Engineer: A phenylalanine on one helix of our target, a diamine N-acetyltransferase from Oxalobacteraceae, meets both a loop and the strands of the starting minibinder.

The target sequence is MSSNVTLEEITGHNFEAFMEMELPEHQRDFIASNAFSIAQAKFYADYIPRGICCDGEPAGFLLYDRQSNDNPGEYGIYRFMVDFPRQGQGIGRRAMALLLDELKAKPDVKLITICYKPGNVAARTFYQSFGFEETGLDEIGEMIAAIKVAA

The binder starts as EKRPHSSTQAGYPEELVRVYPGETDDPARPRYILEFRARADGEIRTFALESDENGDLVFYELPQ

Structure prediction before any mutation:
């Protein structure tokens, strides 16, 4: 029986748990800390942080921009992680599916993008399996991949 | 002019260099202190991240 994965808002009641999450050492250079991401969401109004929970317990974290590149209808997923003790249990796959369903339901959505360092081979394979197609490197050397959403 | 965006903090003009619990008189309202360093000149700016009395997450700069 699979666990129940949900996406939750980051609140005064739960932010500590998401800030305390860990990554294995080889993953730490591929993504900003959750503390940095949560702070950014308070500074940039279009940055939307979400907690990934499994059976009501914090299990991961994500952040997306609801107007990436200041382009209406463009949603950029900048950060996506599963807490180290929770990895390898399918939580990330379930969370990404939930996020994509949510974003595709937005009335203005035209494009969903992700960014990642090119050396993050696991991310490339993972995102490709959801239909993201790589479009090339951006100006700071990160790979951009995209899903076009039909109107 | 587009704001920078990145999977890491390397694409942004500041970096988070310290995070630690702040003092609070109300343990139901946790408080964390975040220190950011500007890449251009090394200046440290300090912020608090905490729960308000309504359970909302608030973020504000602390005096130097």
């Amino acid at each position: 029986m699979s666990s129940n994965v949900t996406l939750e808002e980051i609140t005064g009641h739960n932010f500590e748990a998401f800030m305390e999450m860990e990554l294995p050492e080889h993953q730490r250079d591929f993504i900003a800390s959750n503390a940095f991401s949560i702070a950014q969401a308070k500074f940039y109004a279009d940055y939307i942080p979400r907690g990934i929970c499994c059976d009501g317990e914090p299990a991961g974290f994500l952040l997306y921009d609801r107007q990436s590149n200041d382009n209406p209808g463009e949603y950029g997923i900048y950060r996506f992680m599963v807490d180290f003790p929770r990895q390898g249990q399918g939580i990330g796959r379930r969370a990404m599916a939930l996020l994509l369903d949510e974003l595709k339901a937005k009335p203005d959505v035209k494009l969903i993008t992700i960014c990642y360092k090119p050396g993050n081979v696991a991310a490339r394979t993972f995102y490709q399996s959801f239909g993201f197609e790589e479009t090339g490197l951006d100006e700071i050397g990160e790979m951009i991949a995209a899903i076009k959403v039909a109107a | 002019e587009k704001r920078p965006h990145s999977s890491t903090q390397a694409g942004y003009p500041e970096e988070l260099v310290r995070v630690y619990p702040g003092e609070t008189d109300d343990p139901a309202r946790p408080r964390y202190i975040l220190e950011f360093r500007a890449r251009a000149d090394g200046e440290i700016r300090t912020f608090a991240l905490e729960s308000d009395e309504n359970g909302d997450l608030v973020f504000y700069e602390l005096p130097q």

How do they fit together?

Analyst: That residue is target Phe36. The binder's strands cover the helical surface around it, while its opening loop reaches target Arg79 and Glu142. All the structures and binding outcomes here are computed predictions, not measurements.

Engineer: What happens with arginine in place of Pro4 and leucine in place of Glu14?

Analyst: That variant comes out ahead in the prediction and becomes the current lead. On the first strand, Glu14 only grazes target Phe36, whereas leucine rests against target Phe43, a plausible hydrophobic match. Arginine loses the loop's backbone hydrogen bond to target Tyr47. Neither swap can take the credit alone.

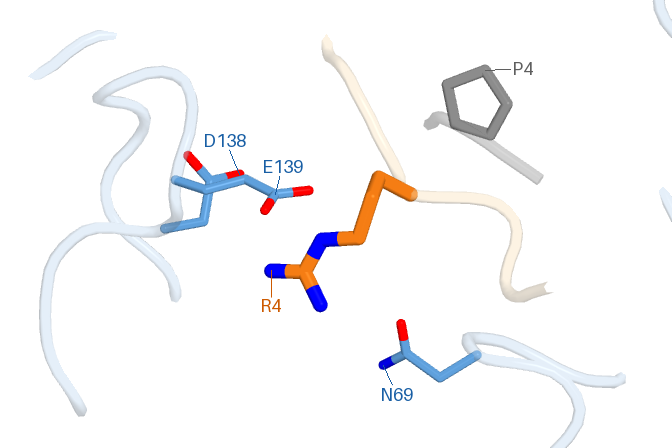
Arginine in place of Pro4 is shown with target Asn69, Asp138 and Glu139, the old side chain gray, the new orange and the target's residues blue. Throughout, dashed lines are the polar contacts of just the one model drawn; the discussion ignores those that don't recur across predictions.

Engineer: And tyrosine in place of Leu14, with phenylalanine in place of both Gly55 and Leu57?

Analyst: It is predicted to bind much more weakly. Tyrosine trades packing on target Phe43 for target Phe36 and hydrogen bonds to target Gln40 and Tyr44. On the fourth strand, both phenylalanines keep the backbone hydrogen bonds and find new neighbours, so the contacts don't explain so large a drop.

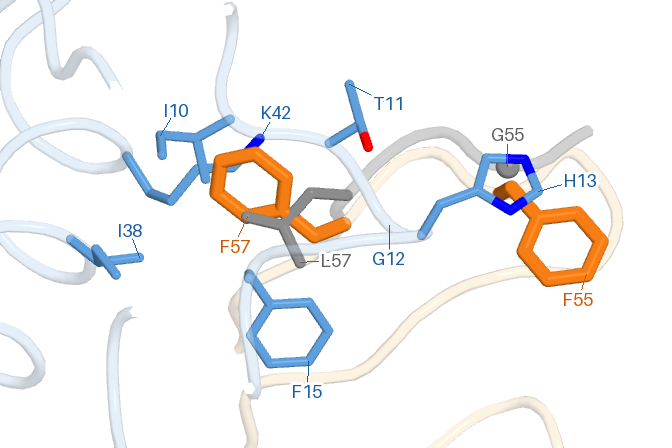
Phenylalanines in place of Leu57 and Gly55 appear with target Ile10, Gly12, His13 and Lys42.

Engineer: What about histidine in place of Arg3, lysine in place of Ser7 and methionine in place of Tyr32?

Analyst: This one falls behind in the prediction. Lysine reaches target Cys115 and Tyr116 but loses serine's side-chain hydrogen bonds to target Glu142 and the target Phe30 backbone. On the second strand, methionine gives up tyrosine's hydrogen bond to target Glu16. Position 3 hardly engages either way, so the lost bonds are the likelier cost.

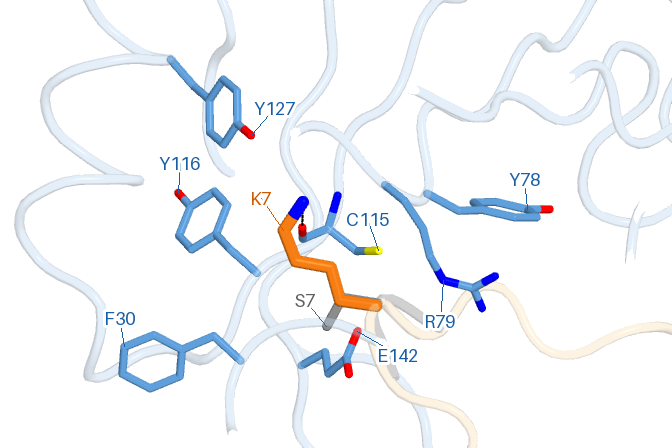
Lysine in place of Ser7 is drawn with target Phe30, Cys115, Tyr116 and Glu142.

Engineer: Take proline in place of Arg3, arginine in place of His5 and phenylalanine in place of Leu34.

Analyst: Predicted binding is tighter, and all three join the current lead. Proline packs against target Tyr44 and Tyr47, where arginine makes little contact. Arg5 keeps histidine's packing on target Tyr78 and Ile144 and adds a salt bridge to target Glu74. On the second strand, Phe34 turns leucine's glancing touch into packing against target Met19, Ala35 and Ala39. Any of them could contribute.

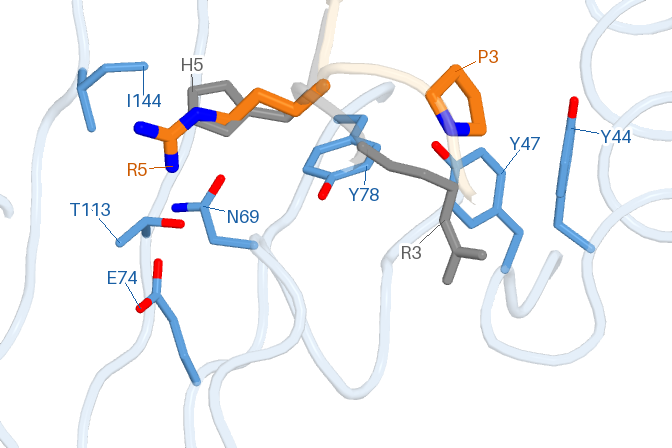
Arginine in place of His5 and proline in place of Arg3 appear with target Tyr44, Tyr47, Glu74 and Tyr78.

Engineer: How does aspartate in place of Gln9 fare?

Analyst: The prediction is about level, so glutamine stays. Either loop residue lies against target Phe36, and a new hydrogen bond from binder Tyr12 to target Tyr44 brings no evident benefit.

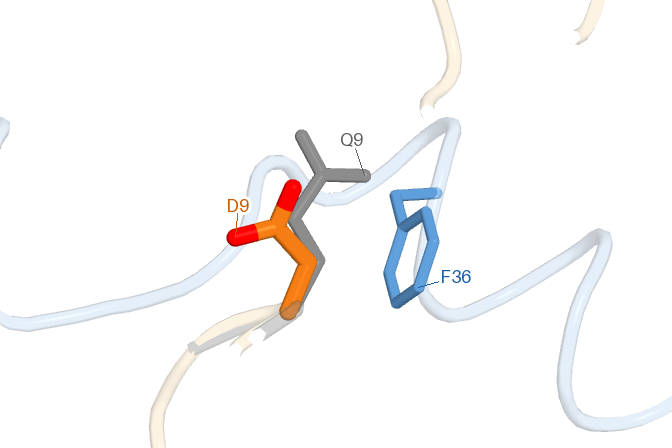
Aspartate in place of Gln9 is shown with target Phe36.

Engineer: And valine in place of Ser7, with glycine in place of Leu16?

Analyst: That comes out far behind in the prediction. Valine has no hydroxyl, and position 7 loses its whole hydrogen-bond network, backbone bonds included. Glycine removes the first strand's leucine packing on target Ala35 and Phe36. Either loss could be costly.

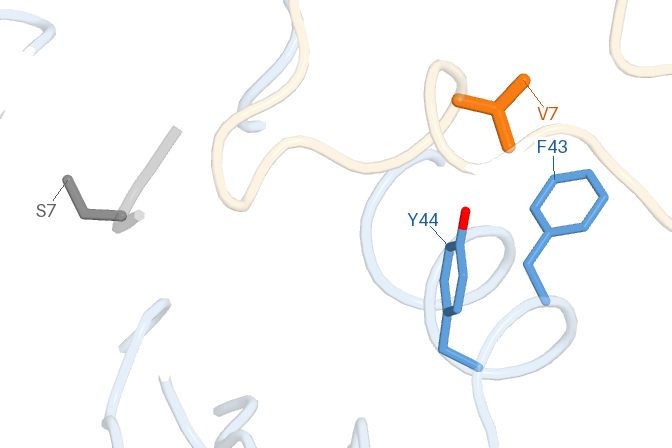
Valine in place of Ser7 appears with target Phe43 and Tyr44, the old binder laid onto the new pose.

Engineer: What does aspartate in place of Tyr12 do?

Analyst: It is predicted to bind more tightly and enters the current lead. In this loop, tyrosine lies against target Phe36 and Gln40. Aspartate keeps the first contact and makes the second a hydrogen bond, which suggests that a short acceptor suits the glutamine's amide.

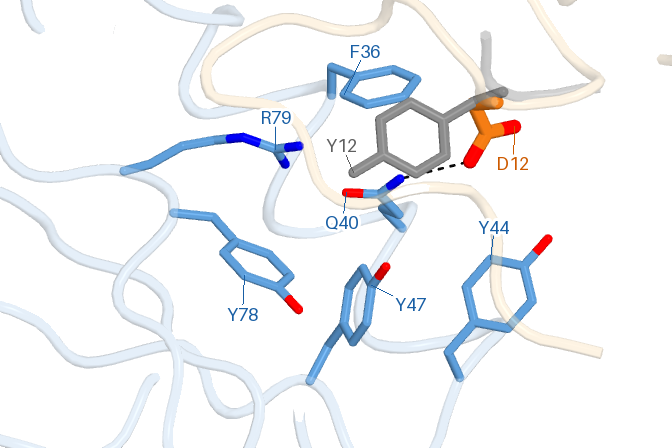
Aspartate in place of Tyr12 is drawn with target Phe36, Gln40, Tyr44 and Arg79.

Engineer: Suppose we have phenylalanine in place of Glu1 and lysine in place of Leu16.

Analyst: Modelled binding is much weaker. Position 1 only brushes target Tyr44 either way. Lysine keeps leucine's contact with target Phe36 but loses target Ala35, and its charge probably sits poorly on that nonpolar patch.

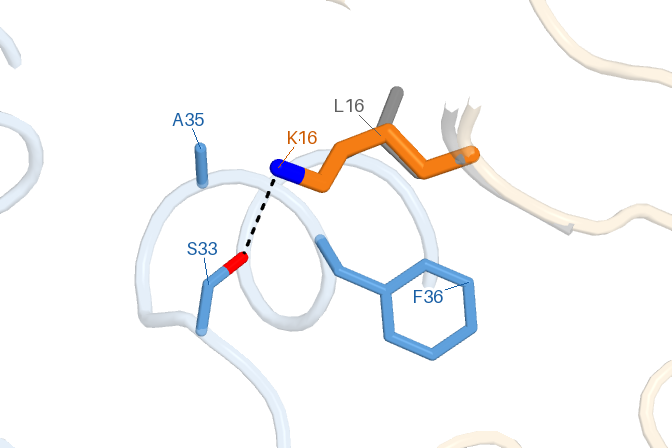
Lysine in place of Leu16 is shown with target Ser33, Ala35 and Phe36.

Engineer: What about valine in place of Asp12, histidine in place of Tyr32 and phenylalanine in place of Leu57?

Analyst: The prediction puts it behind the current lead. Valine loses the hydrogen bond to target Gln40, and histidine the one to target Glu16. Phenylalanine keeps leucine's contacts and adds target Ile10, which apparently cannot compensate.

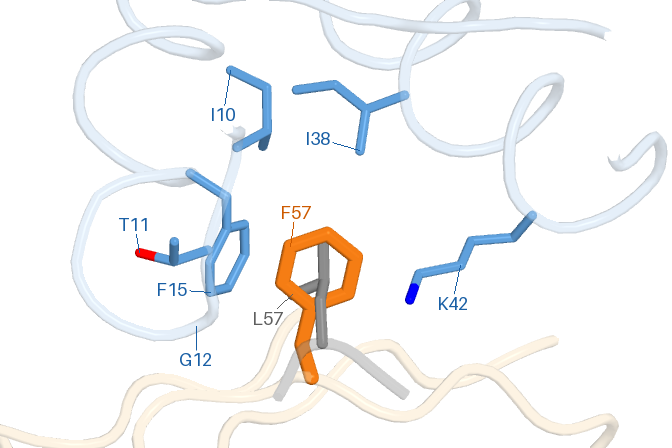
Phenylalanine in place of Leu57 appears with target Ile10, Phe15 and Lys42.

Engineer: And arginine in place of both Pro3 and Ser6, with alanine in place of Ser7?

Analyst: Expected binding is far weaker. Position 3 lets go of target Tyr44 and Tyr47. The backbone bonds at positions 6 and 7 survive, but both hydroxyl bonds to target Glu142 vanish, as does Ser7's to the target Phe30 backbone. Binder Lys2 also loses its salt bridge to target Asp46. Backbone pairing alone seems insufficient here.

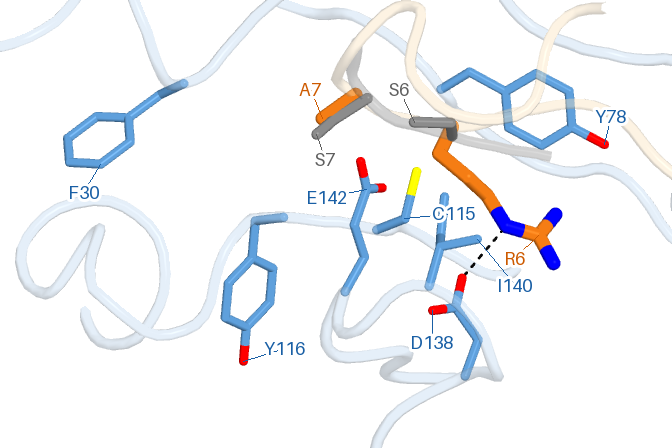
Alanine in place of Ser7 and arginine in place of Ser6 appear with target Phe30, Ile140 and Glu142.

Engineer: How about leucine in place of Phe34?

Analyst: Predicted binding hardly changes, and phenylalanine stays. Leucine loses target Met19 and only skims target Ala35 and Ala39, while binder Leu49 picks up target Ile38. The earlier gain may therefore owe more to Pro3 or Arg5 than to this ring.

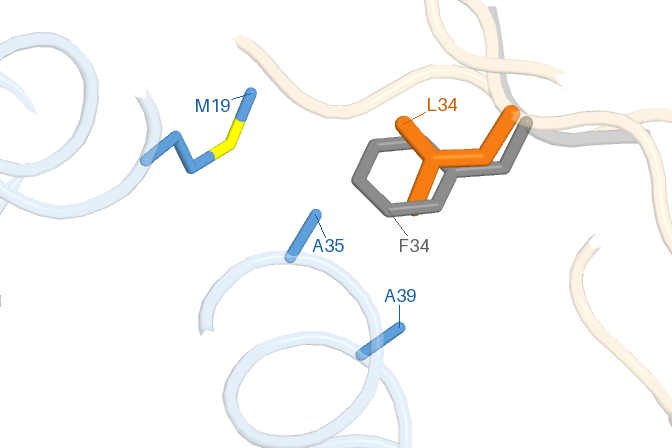
Leucine in place of Phe34 is drawn with target Met19, Ala35 and Ala39.

Engineer: Take aspartate in place of both Arg5 and Leu49, plus valine in place of Leu57.

Analyst: It lands far behind in the prediction, and its placement is too uncertain to read new contacts. Plausibly, one aspartate repels target Glu74, arginine's salt-bridge partner, while the other spoils the third strand's packing on target Phe15. Valine also has less reach than Leu57, which shares that ring.

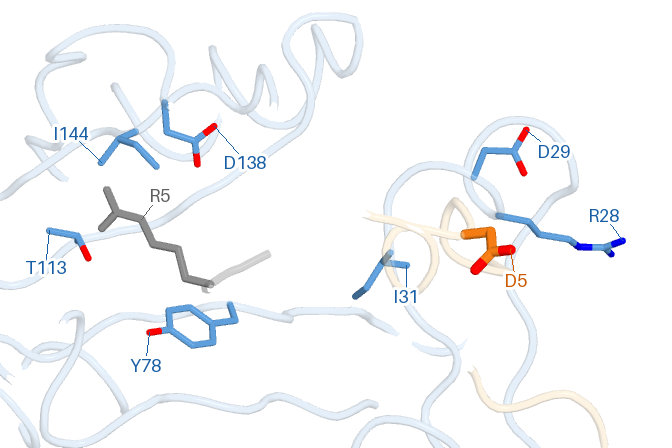
Aspartate in place of Arg5 appears with target Tyr78, Asp138 and Ile144, the variant laid onto the earlier design's pose.

Engineer: What follows from arginine in place of both Ser6 and Pro30, with glycine in place of Thr8?

Analyst: Much weaker binding is predicted. Arg6 loses serine's bonds to target Arg79 and Glu142, and glycine loses threonine's packing on target Ile31. In another loop, Arg30 gains a salt bridge to target Glu16 but leaves target Phe15. Disturbing the opening loop probably outweighs that new pairing.

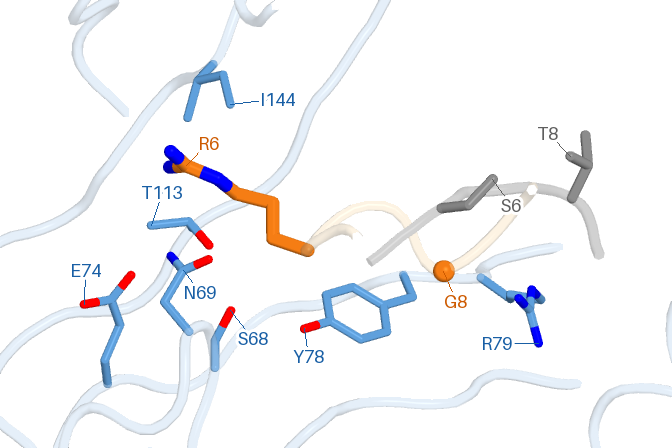
Arginine in place of Ser6 and glycine in place of Thr8 appear with target Tyr78 and Arg79, the old binder laid onto the new pose.

Engineer: And methionine in place of Asp12, with tryptophan in place of Leu57?

Analyst: That variant comes out behind in the prediction. Methionine stays on target Phe36 without the bond to target Gln40. Tryptophan hydrogen-bonds to the target Ile10 backbone and reaches target Ile38 and Pro49, but gives up target Gly12 and Phe15. Either swap may be responsible.

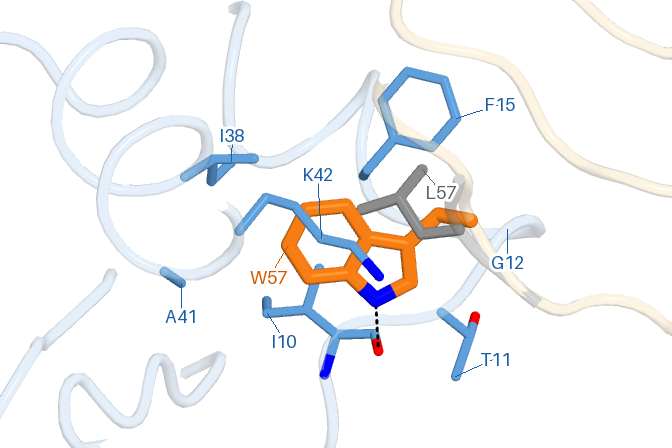
Tryptophan in place of Leu57 is shown with target Ile10, Phe15, Ile38 and Lys42.

Engineer: What does serine in place of Thr8 do?

Analyst: It roughly ties in the prediction, so threonine stays. Packing on target Ile31 goes while the backbone bond to target Arg79 remains, suggesting that threonine's methyl group matters little.

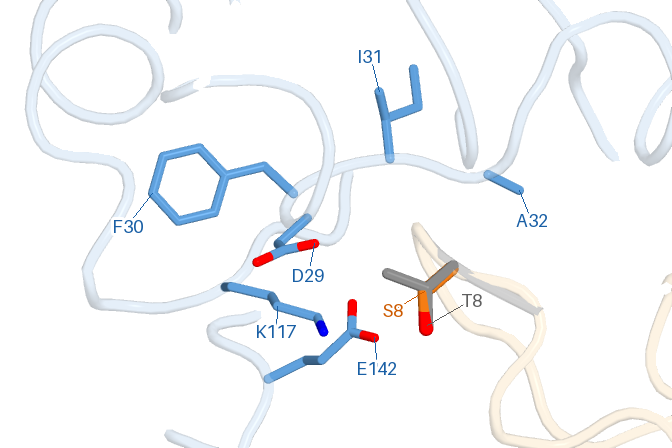
Serine in place of Thr8 is drawn with target Phe30, Ile31 and Lys117.

Engineer: How about proline in place of Arg4 and leucine in place of Phe59?

Analyst: Computed binding is about the same, and neither is kept. On the fourth strand, leucine covers target Ala39, Lys42 and Phe43, as phenylalanine does. Proline gives up arginine's salt bridge to target Glu139 and contact with target Ile140, so those look dispensable.

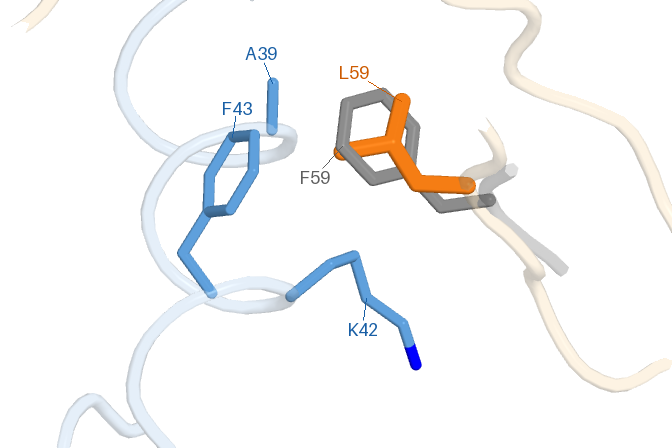
Leucine in place of Phe59 appears with target Ala39, Lys42 and Phe43.

Engineer: And aspartate in place of Ser7, with alanine in place of Val19?

Analyst: It is predicted to bind far more weakly. Aspartate keeps the backbone bonds and adds a bond to the target Lys117 backbone, but sets a negative charge beside target Glu142, where serine offers a hydrogen bond. Repulsion is a likely cause, since position 19, on the first strand, scarcely meets target Ala35 either way.

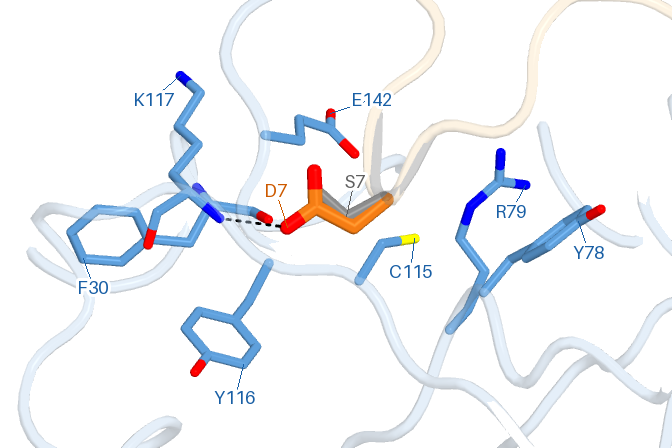
Aspartate in place of Ser7 is shown with target Arg79, Lys117 and Glu142.

Engineer: Which design is best overall?

Analyst: The current lead, carrying Pro3, Arg4, Arg5, Asp12, Leu14 and Phe34. It comes out far ahead of the start in the prediction, with a confidently modelled interface.

Its sequence is EKPRRSSTQAGDPLELVRVYPGETDDPARPRYIFEFRARADGEIRTFALESDENGDLVFYELPQ

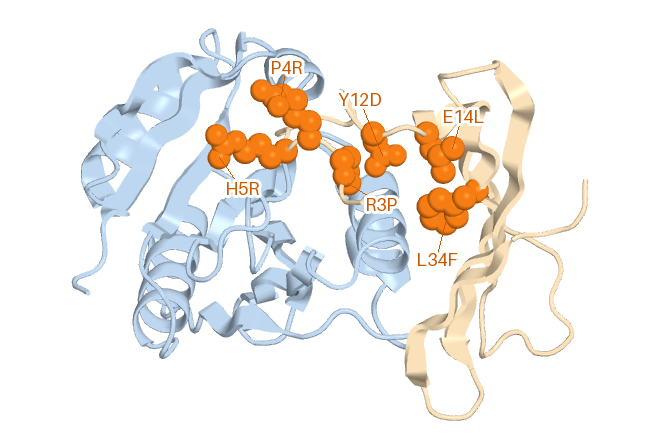
The whole final complex shows the target in pale blue and the binder in pale orange, with side chains that differ from the start as orange spheres.

Engineer: So what does this target want from a binder?

Analyst: The predictions favor small hydroxyl side chains at binder positions 6 and 7, bonding to target Glu142 while the backbone engages target Arg79. Every variant replacing either serine falls behind, though always alongside other swaps. Nearby, they favor Pro3 against the target's tyrosines together with a positive residue at position 5 for target Glu74. The clearest single gain is aspartate at position 12, bonding to target Gln40.

Along the strands, they favor nonpolar cover for the target's helices: binder Leu14 on target Phe43, Leu16 on target Ala35 and Phe36, and Leu49 and Leu57 on target Phe15, with binder Tyr32 bonding to target Glu16. Binder positions 4, 8, 9, 34 and 59 each tolerate an alternative.

With the caution that combined swaps share the blame, the predictions argue against charge at positions 7, 16 and 49, an acid at position 5, and aromatic bulk at position 57, even when it reaches more of the target.